# Side-chain replacements in an antibody Fv against a DUF6950 domain-containing protein

Target, a DUF6950 domain-containing protein: MTLSEFVALPHRFRWGGQGGDDCLMFCATWVAEVTGIDPVAEYRGTYRTEEEAAAIIASAGGIVPLVDRMAARAGFQRTDDPQDGDIGVVVAPVGVAGDLKEIGAIRFGPIWLALGPAGVVGKKAEFVAAWRLTV

Starting antibody Fv: VH: QVELVQSGAEVKKPGESLKISCKGSGYTDDPLFLGWVRQAPGKGLEWMGIINLVNGEARYSPSFQGQVTISADKSISTAYLQWSSLKASDTAMYYCATRNIKYQSLDYWGQGTLVTVSS VL: DIALTQPASVSGSPGQSITISCTGTSSDVGDFDFVSWYQQHPGKAPKLMIYDVSKRPSGVSNRFSGSKSGNTASLTISGLQAEDEADYYCSSSSEDISTVVFGGGTKLTVL

Predicted complex (target, then binder):
């Protein structure tokens, strides 16, 4: 499956990634599509709310350390030069107030694609970290 | 190259139904989204809405929500724009165009379908 | 959402350069990240001339260039020719990848 075809699938937002994805699970689903390895299998279906997701992220020391661990399981390595299909953590406005938050995203041309409650969104955004599959 | 071929011009009366088509071919980088654009005589371009060609889900601009139906049949690479009851104000040229979500552009356009609604 | 404002008309003589402006107003962050320009001759479908602010599709003359400064995008046509006489539309999208907004269009006349 190409990245373009993946992006166009009927992605549904669900905290915990059971019957859908959230912003991190969206990246993990793409990793599983490319590698056959679900790097978040231990987390999938273990939470149902934003608050529970935030607790998992906090206990890992933040979103970047959590993604570092998941990326390593699937053979992804840090990159400073994001390209199509790379996963990342980006800073983007979220919610009604537009507060800047770190979220999981997939690089797609000049944009970062993220899954939120309203569906897949894409923006030019500053990345905090990015990871590429090394083969 | 992607080619979009639209159905022929239509002359209709108010209250009649209509379904026009847009058939695509030549996909090497398959378009996964297709949009419809209206142009009233002597006027500018107006965005009507988009269809996801993979899942068949349509989204409409607010001005067109509830006014038209956008659909697709992936088995024949064809998208549709449909009215249940035409109005004289529906007289316009209607274009289909492929939506490139990477660059958020309308890359390939059909030739247009002129719809004329008059008593 | 963003609103796009273009001049109603511009004119130039053959061989000159002209610039068509497209000014965006927006309440949403990032709404003017992508700008496209479309050329439409009378009775014809629009044609993509510029995407992602400044990029040209294959087959579009390098006489057409695009730029952006702040909330104003510009289409510049150098070496103006008679066949450049057409309507020109700018377009942008909001955060939602399904939304497209067009400017009102600019009629270019070549004198």
């Amino acid at each position: 499956m190409t990245l373009s075809e993946f992006v166009a699938l009927p992605h549904r937002f669900r905290w915990g990634g059971q019957g859908g994805d959230d912003c991190l699970m969206f990246c993990a689903t793409w990793v599983a599509e490319v590698t056959g390895i679900d790097p978040v299998a231990e987390y999938r279906g273990t939470y149902r709310t934003e608050e529970e997701a935030a607790a998992i992220i906090a206990s890992a020391g933040g979103i970047v350390p959590l993604v570092d661990r998941m990326a390593a399981r699937a053979g992804f390595q840090r990159t400073d030069d994001p390209q199509d299909g790379d996963i990342g953590v980006v800073v983007a406005p979220v919610g009604v107030a537009g507060d800047l938050k770190e979220i999981g995203a997939i690089r797609f041309g000049p944009i970062w694609l993220a899954l939120g409650p309203a569906g897949v969104v894409g923006k030019k955004a500053e990345f905090v970290a990015a990871w590429r599959l090394t083969v | 190259q992607v080619e979009l071929v639209q159905s022929g011009a239509e002359v209709k009366k108010p209250g009649e139904s209509l379904k026009i088509s847009c058939k695509g071919s030549g996909y090497t980088d398959d378009p996964l989204f297709l949009g419809w654009v209206r142009q009233a005589p002597g006027k500018g371009l107006e965005w009507m809405g988009i269809i996801n060609l993979v899942n068949g889900e349509a989204r409409y601009s607010p001005s067109f929500q509830g006014q038209v139906t956008i659909s697709a049949d992936k088995s024949i690479s064809t998208a549709y724009l449909q009215w249940s009851s035409l109005k004289a104000s529906d007289t316009a040229m209607y274009y289909c165009a492929t939506r490139n979500i990477k660059y958020q552009s309308l890359d390939y356009w059909g030739q247009g379908t002129l719809v004329t609604v008059s008593s | 959402d963003i609103a796009l404002t273009q001049p109603a008309s511009v004119s130039g003589s053959p061989g000159q350069s002209i610039t068509i402006s497209c000014t965006g107003t927006s309440s949403d962050v990032g709404d003017f990240d992508f700008v496209s320009w479309y050329q439409q001759h009378p009775g014809k479908a629009p044609k993509l001339m510029i995407y992602d602010v400044s990029k040209r599709p294959s087959g579009v003359s390098n006489r057409f260039s695009g730029s952006k400064s702040g909330n104003t995008a510009s289409l510049t046509i150098s070496g103006l020719q008679a066949e450049d006489e057409a309507d020109y539309y700018c377009s942008s999208s909001s955060e939602d990848i399904s939304t497209v907004v067009f400017g009102g269009g600019t009629k270019l006349t070549v004198l």

The site spanned a helix near the target's N-terminus and a group of strands and loops. In the starting design, the heavy chain met target S4 and A8 on the helix, lay against F108, G109 and P110, and paired a charge with D84. The light chain met target P110, I111 and two neighboring lysines, K123 and K124.

All structures and binding effects described here came from computation, with nothing measured. Residues are numbered sequentially along each chain, not by an antibody scheme. Each variant was built from the best design so far, called the parent, and compared with it.

## The charges at target K124 and D84

The first variant was light-chain D52Q, in CDR-L2, where the aspartate had formed a salt bridge with target K124. Carrying this replacement, the binder was predicted to bind less well than the parent. No reliable pose emerged, but glutamine is neutral, so the loss of the charge pair was the likely cause.

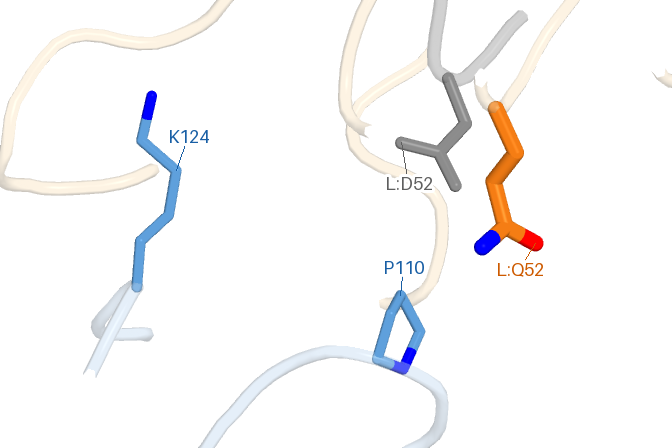
Light-chain D52Q beside target P110 and K124, with the old side chain in gray, the new one in orange and target residues in blue. In every panel, a dashed line is a polar contact in that particular model; the text follows the consensus of the predictions, so the two can differ.

Heavy-chain K102W changed a CDR-H3 lysine that had formed a salt bridge with target D84 and rested against F108 and G109. The prediction was reduced binding, and the complex could not be modelled with confidence. Lysine offers a flexible hydrocarbon stem with a charged tip. Tryptophan has ample surface for packing, but presumably could not make up for that tip.

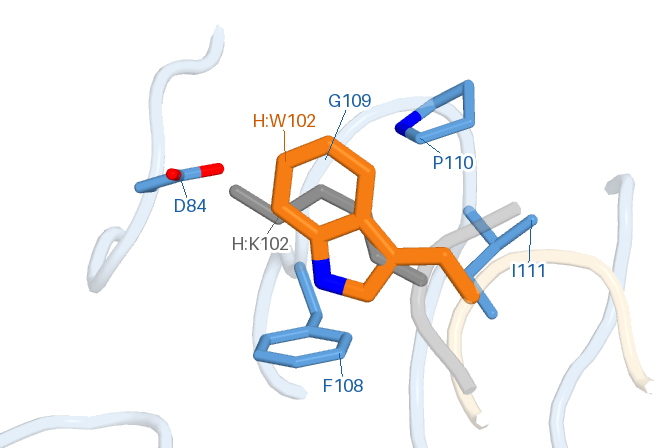
Heavy-chain K102W with target D84, F108, G109, P110 and I111.

Light-chain D52L put leucine in place of the aspartate paired with target K124. Against the parent, it was computed to bind worse, and its placement was uncertain. A polar and a nonpolar substitute had now both fallen short, suggesting that the negative charge was what mattered.

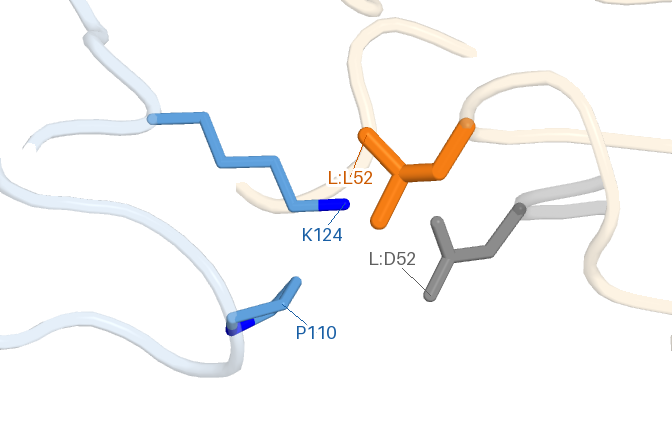
Light-chain D52L near target P110 and K124.

Light-chain F34V removed a CDR-L1 ring that had lain against target P110, I111 and K124. This replacement was predicted to favor binding, and the variant became the parent. The valine only grazed target I111 and K124, but contacts appeared elsewhere. Light-chain D33 hydrogen-bonded to the backbone of target K124, light-chain D52 met target P110, and light-chain I97 formed a backbone-to-backbone hydrogen bond with target V120. The smaller side chain may have let the surrounding loops settle closer.

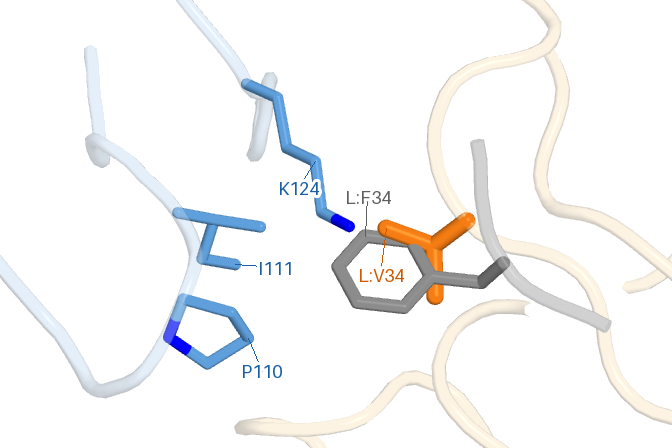
Light-chain F34V with target P110, I111 and K124.

## CDR-H3 and the surface around target F108 and P110

Heavy-chain I101N replaced an isoleucine that touched target V7 and F108 in this parent. The computed result was a large loss of affinity, with no dependable pose. Asparagine is close to isoleucine in size, but its amide needs hydrogen-bond partners, which these nonpolar side chains cannot supply. That mismatch probably accounted for the loss.

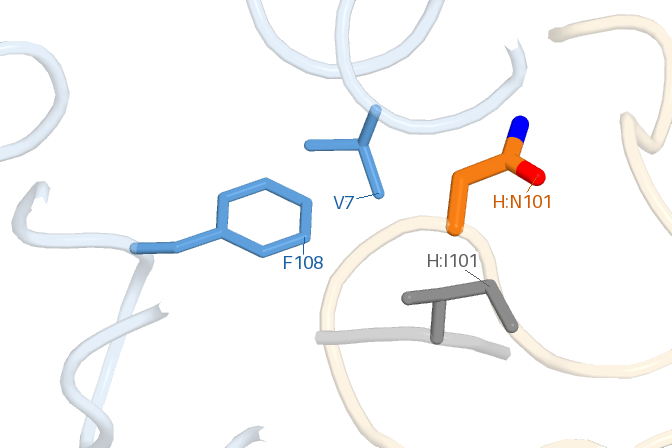
Heavy-chain I101N, laid onto the parent's pose, with target V7 and F108.

Heavy-chain Q104I changed a glutamine that had hydrogen-bonded to the backbone of target G122. With isoleucine there, predicted binding was severely impaired relative to the parent. The new contacts could not be established, though an isoleucine side chain cannot form such a bond, and its branching near the backbone may also have fitted poorly.

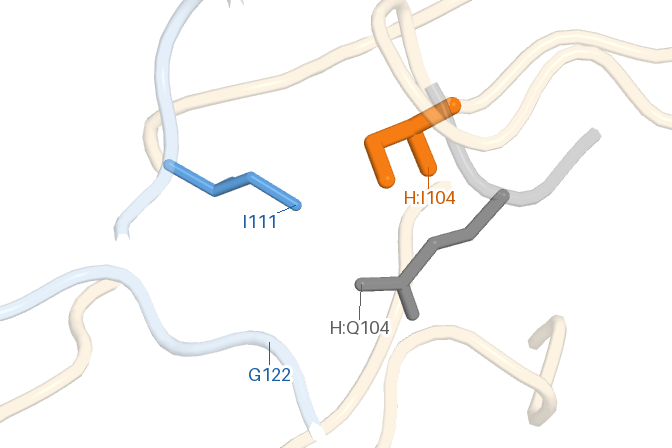
Heavy-chain Q104I with target I111 and G122.

Heavy-chain Y103R exchanged a tyrosine that had rested on target P110. The prediction called for sharply reduced binding and gave no trustworthy arrangement of the complex. Aromatic faces often stack well against proline rings, and a flexible, charged arginine was probably a poor stand-in.

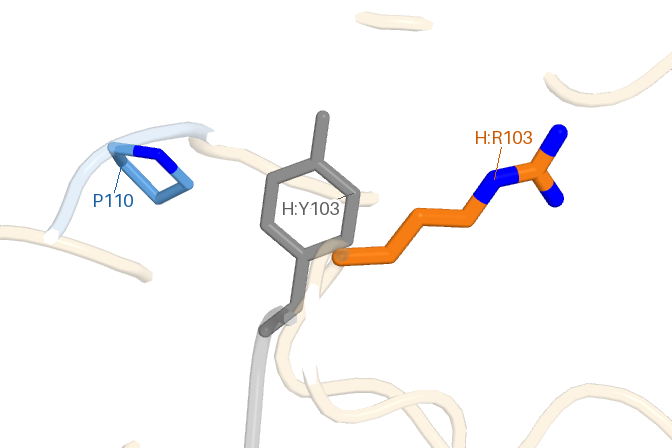
Heavy-chain Y103R beside target P110.

## CDR-L2 and CDR-H3 at the target's loops

Light-chain V53D altered a valine that had only brushed target K124. The variant was modelled to bind better than the parent and took its place, so V53D joined F34V in the light chain. The new aspartate formed a salt bridge with target K124, giving that lysine a second acidic partner beside light-chain D52, which likely drove the gain. Other contacts shifted too: heavy-chain Q104 settled against target I111 and light-chain F32 against target P93 and L100, while light-chain D33 lost its hydrogen bond and packing with target K124.

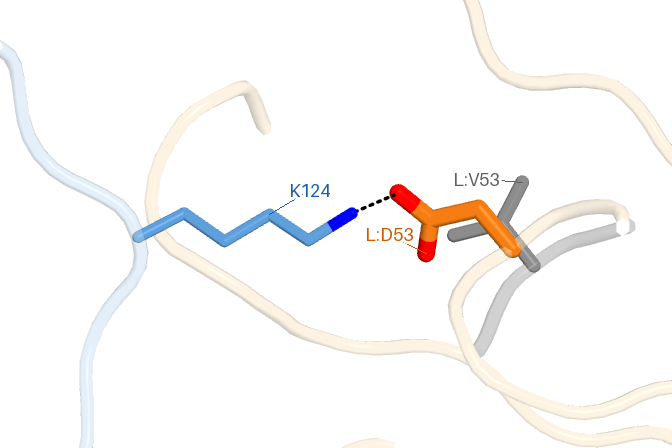
Light-chain V53D beside target K124.

Heavy-chain K102L replaced the lysine that still paired with target D84 and lay along F108 and G109. Leucine here was predicted to disfavor binding strongly, and no pose could be assigned with confidence. As with tryptophan, hydrophobic surface alone seemed unable to replace the salt bridge.

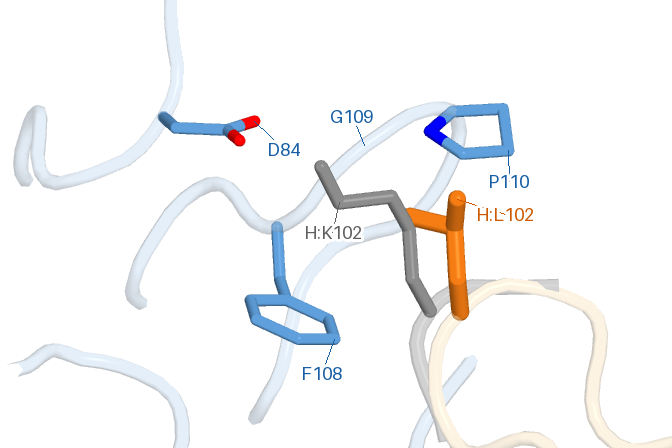
Heavy-chain K102L with target D84, F108, G109 and P110.

## The target's V120 strand and N-terminal helix

The next variant combined heavy-chain I101V + light-chain S93N + light-chain I97R. In the parent, heavy-chain I101 touched target F108, and light-chain S93 just reached target K123. Light-chain I97 packed against target V120 and V121 and shared a backbone hydrogen bond with V120. The calculation pointed to a large drop in affinity and left the binding geometry unresolved. Placing arginine against two valines was a plausible cause, but the three replacements could not be judged separately.

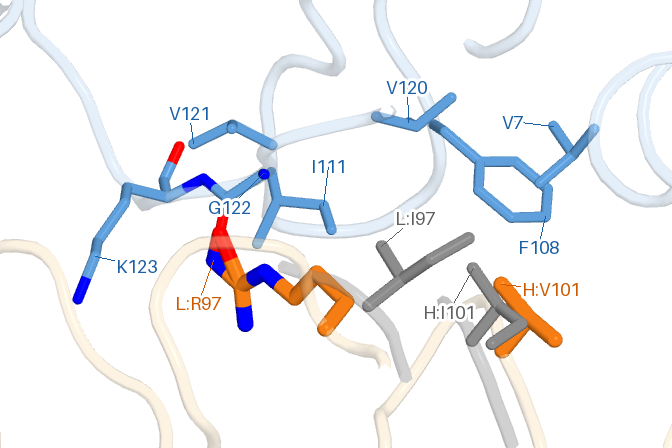
Light-chain I97R and heavy-chain I101V with target V7, F108, I111 and V120 through K123.

Another combination was heavy-chain L32Y + heavy-chain N55Y + light-chain S94A. The leucine had rested on target S4 and A8, the asparagine had skimmed target A8 and P10, and the serine had hydrogen-bonded through its backbone to target K123. Carrying all three, the binder showed improved predicted binding and became the parent.

Heavy-chain Y32 kept the leucine's contacts and added target E5, while heavy-chain Y55 lay against target A8, L9 and P10. Light-chain A94 retained the backbone bond, which needed no serine hydroxyl. Broader coverage of the helix and its adjoining loop may have explained the gain, although no variant isolated any one of these replacements.

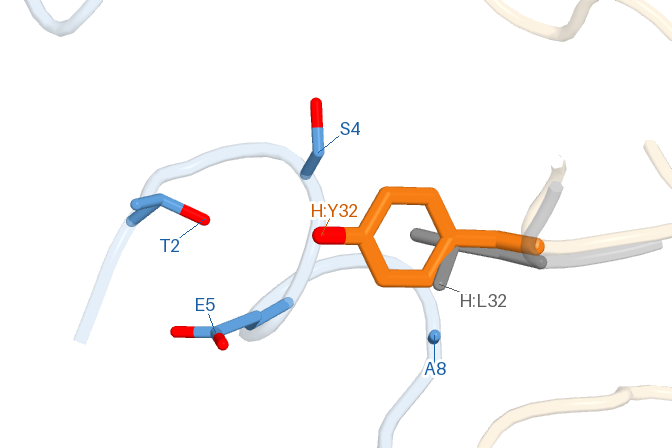
Heavy-chain L32Y with target T2, S4, E5 and A8.

## The CDR-H3 and CDR-L3 contacts

Heavy-chain K102I placed isoleucine where lysine had engaged target D84, F108 and G109. Predicted binding fell steeply. The isoleucine still touched target F108, but the salt bridge and the G109 contact were gone. Heavy-chain Q104 also lost its packing against target I111, while light-chain D96 gained a contact with target G119. All three uncharged replacements for this lysine had fared worse, supporting the inference that its charge was important.

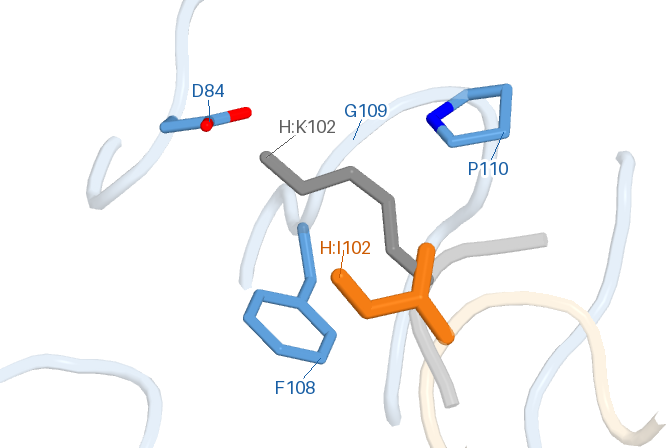
Heavy-chain K102I with target D84, F108, G109 and P110.

Light-chain D96H changed an aspartate in glancing contact with target A118, G119, V120 and V121. The variant was expected to bind about as well as the parent, which was retained. The histidine packed against target G119, and elsewhere heavy-chain D30 came close to the like charge of target E5. These effects may have offset each other, or the position may simply have contributed little.

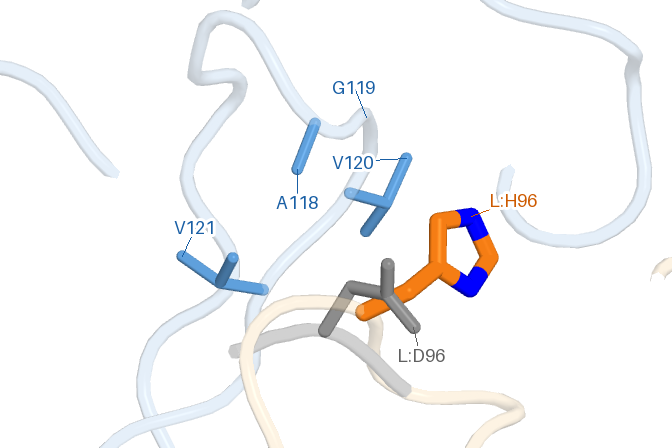
Light-chain D96H with target A118, G119, V120 and V121.

Heavy-chain Y103E + light-chain E95D + light-chain I97F altered both loops. The tyrosine had lain on target P110, the glutamate had lightly touched target A118 and V121, and the isoleucine had packed against target V120 and V121 while holding its backbone bond to V120. Together, the replacements were predicted to disfavor binding heavily, and none was kept.

Heavy-chain E103 made no consistent contact with the target, and light-chain D95 only grazed target V121. Light-chain F97 touched target V120 but lacked the backbone bond and the V121 contact. Losses at both the proline and the strand probably contributed, in unknown proportions.

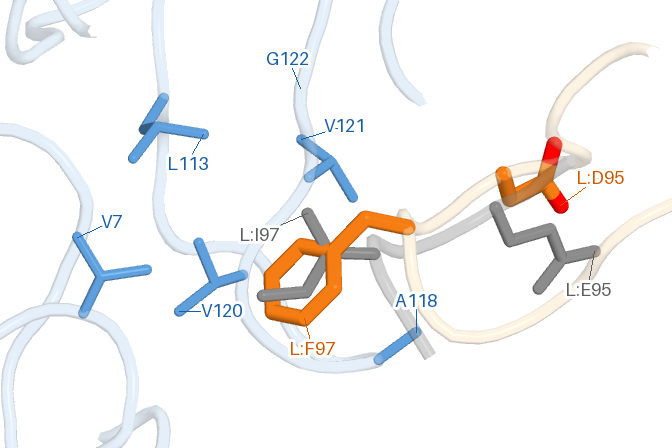
Light-chain I97F and E95D with target V7, L113, A118, V120, V121 and G122.

## The whole interface

The best design overall carried heavy-chain L32Y + N55Y and light-chain F34V + V53D + S94A. It was predicted to bind far better than the starting design, and its interface was modelled with confidence.

Final sequences: VH: QVELVQSGAEVKKPGESLKISCKGSGYTDDPYFLGWVRQAPGKGLEWMGIINLVYGEARYSPSFQGQVTISADKSISTAYLQWSSLKASDTAMYYCATRNIKYQSLDYWGQGTLVTVSS VL: DIALTQPASVSGSPGQSITISCTGTSSDVGDFDVVSWYQQHPGKAPKLMIYDDSKRPSGVSNRFSGSKSGNTASLTISGLQAEDEADYYCSSSAEDISTVVFGGGTKLTVL

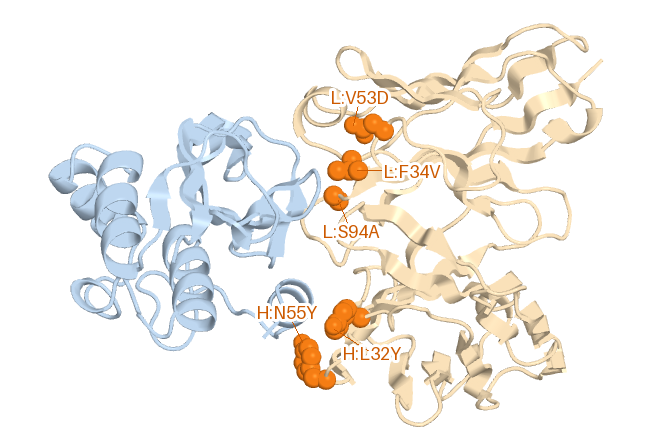
The whole final complex, with the target in pale blue, the binder in pale orange and side chains that differ from the start as orange spheres.

Against this target, the predictions favored complementary charges: aspartates at light-chain 52 and 53 facing target K124, and lysine at heavy-chain 102 facing target D84. Around that lysine they favored hydrophobic heavy-chain I101 against target F108, aromatic heavy-chain Y103 on target P110, and glutamine over isoleucine at heavy-chain 104.

Size preferences depended on location. A small valine was favored over phenylalanine at light-chain 34, whereas tyrosines at heavy-chain 32 and 55 suited the helix and its adjoining loop, at least in combination with light-chain A94. Along the strand, the best design held target V120 and K123 through backbone hydrogen bonds from light-chain I97 and A94, and light-chain 96 tolerated either aspartate or histidine.

The predictions argued against removing the charge at light-chain 52 or heavy-chain 102, and against putting a polar side chain at heavy-chain 101 or a charged one at heavy-chain 103. Larger residues at light-chain 97 were also suspect, although they were tried only alongside other replacements.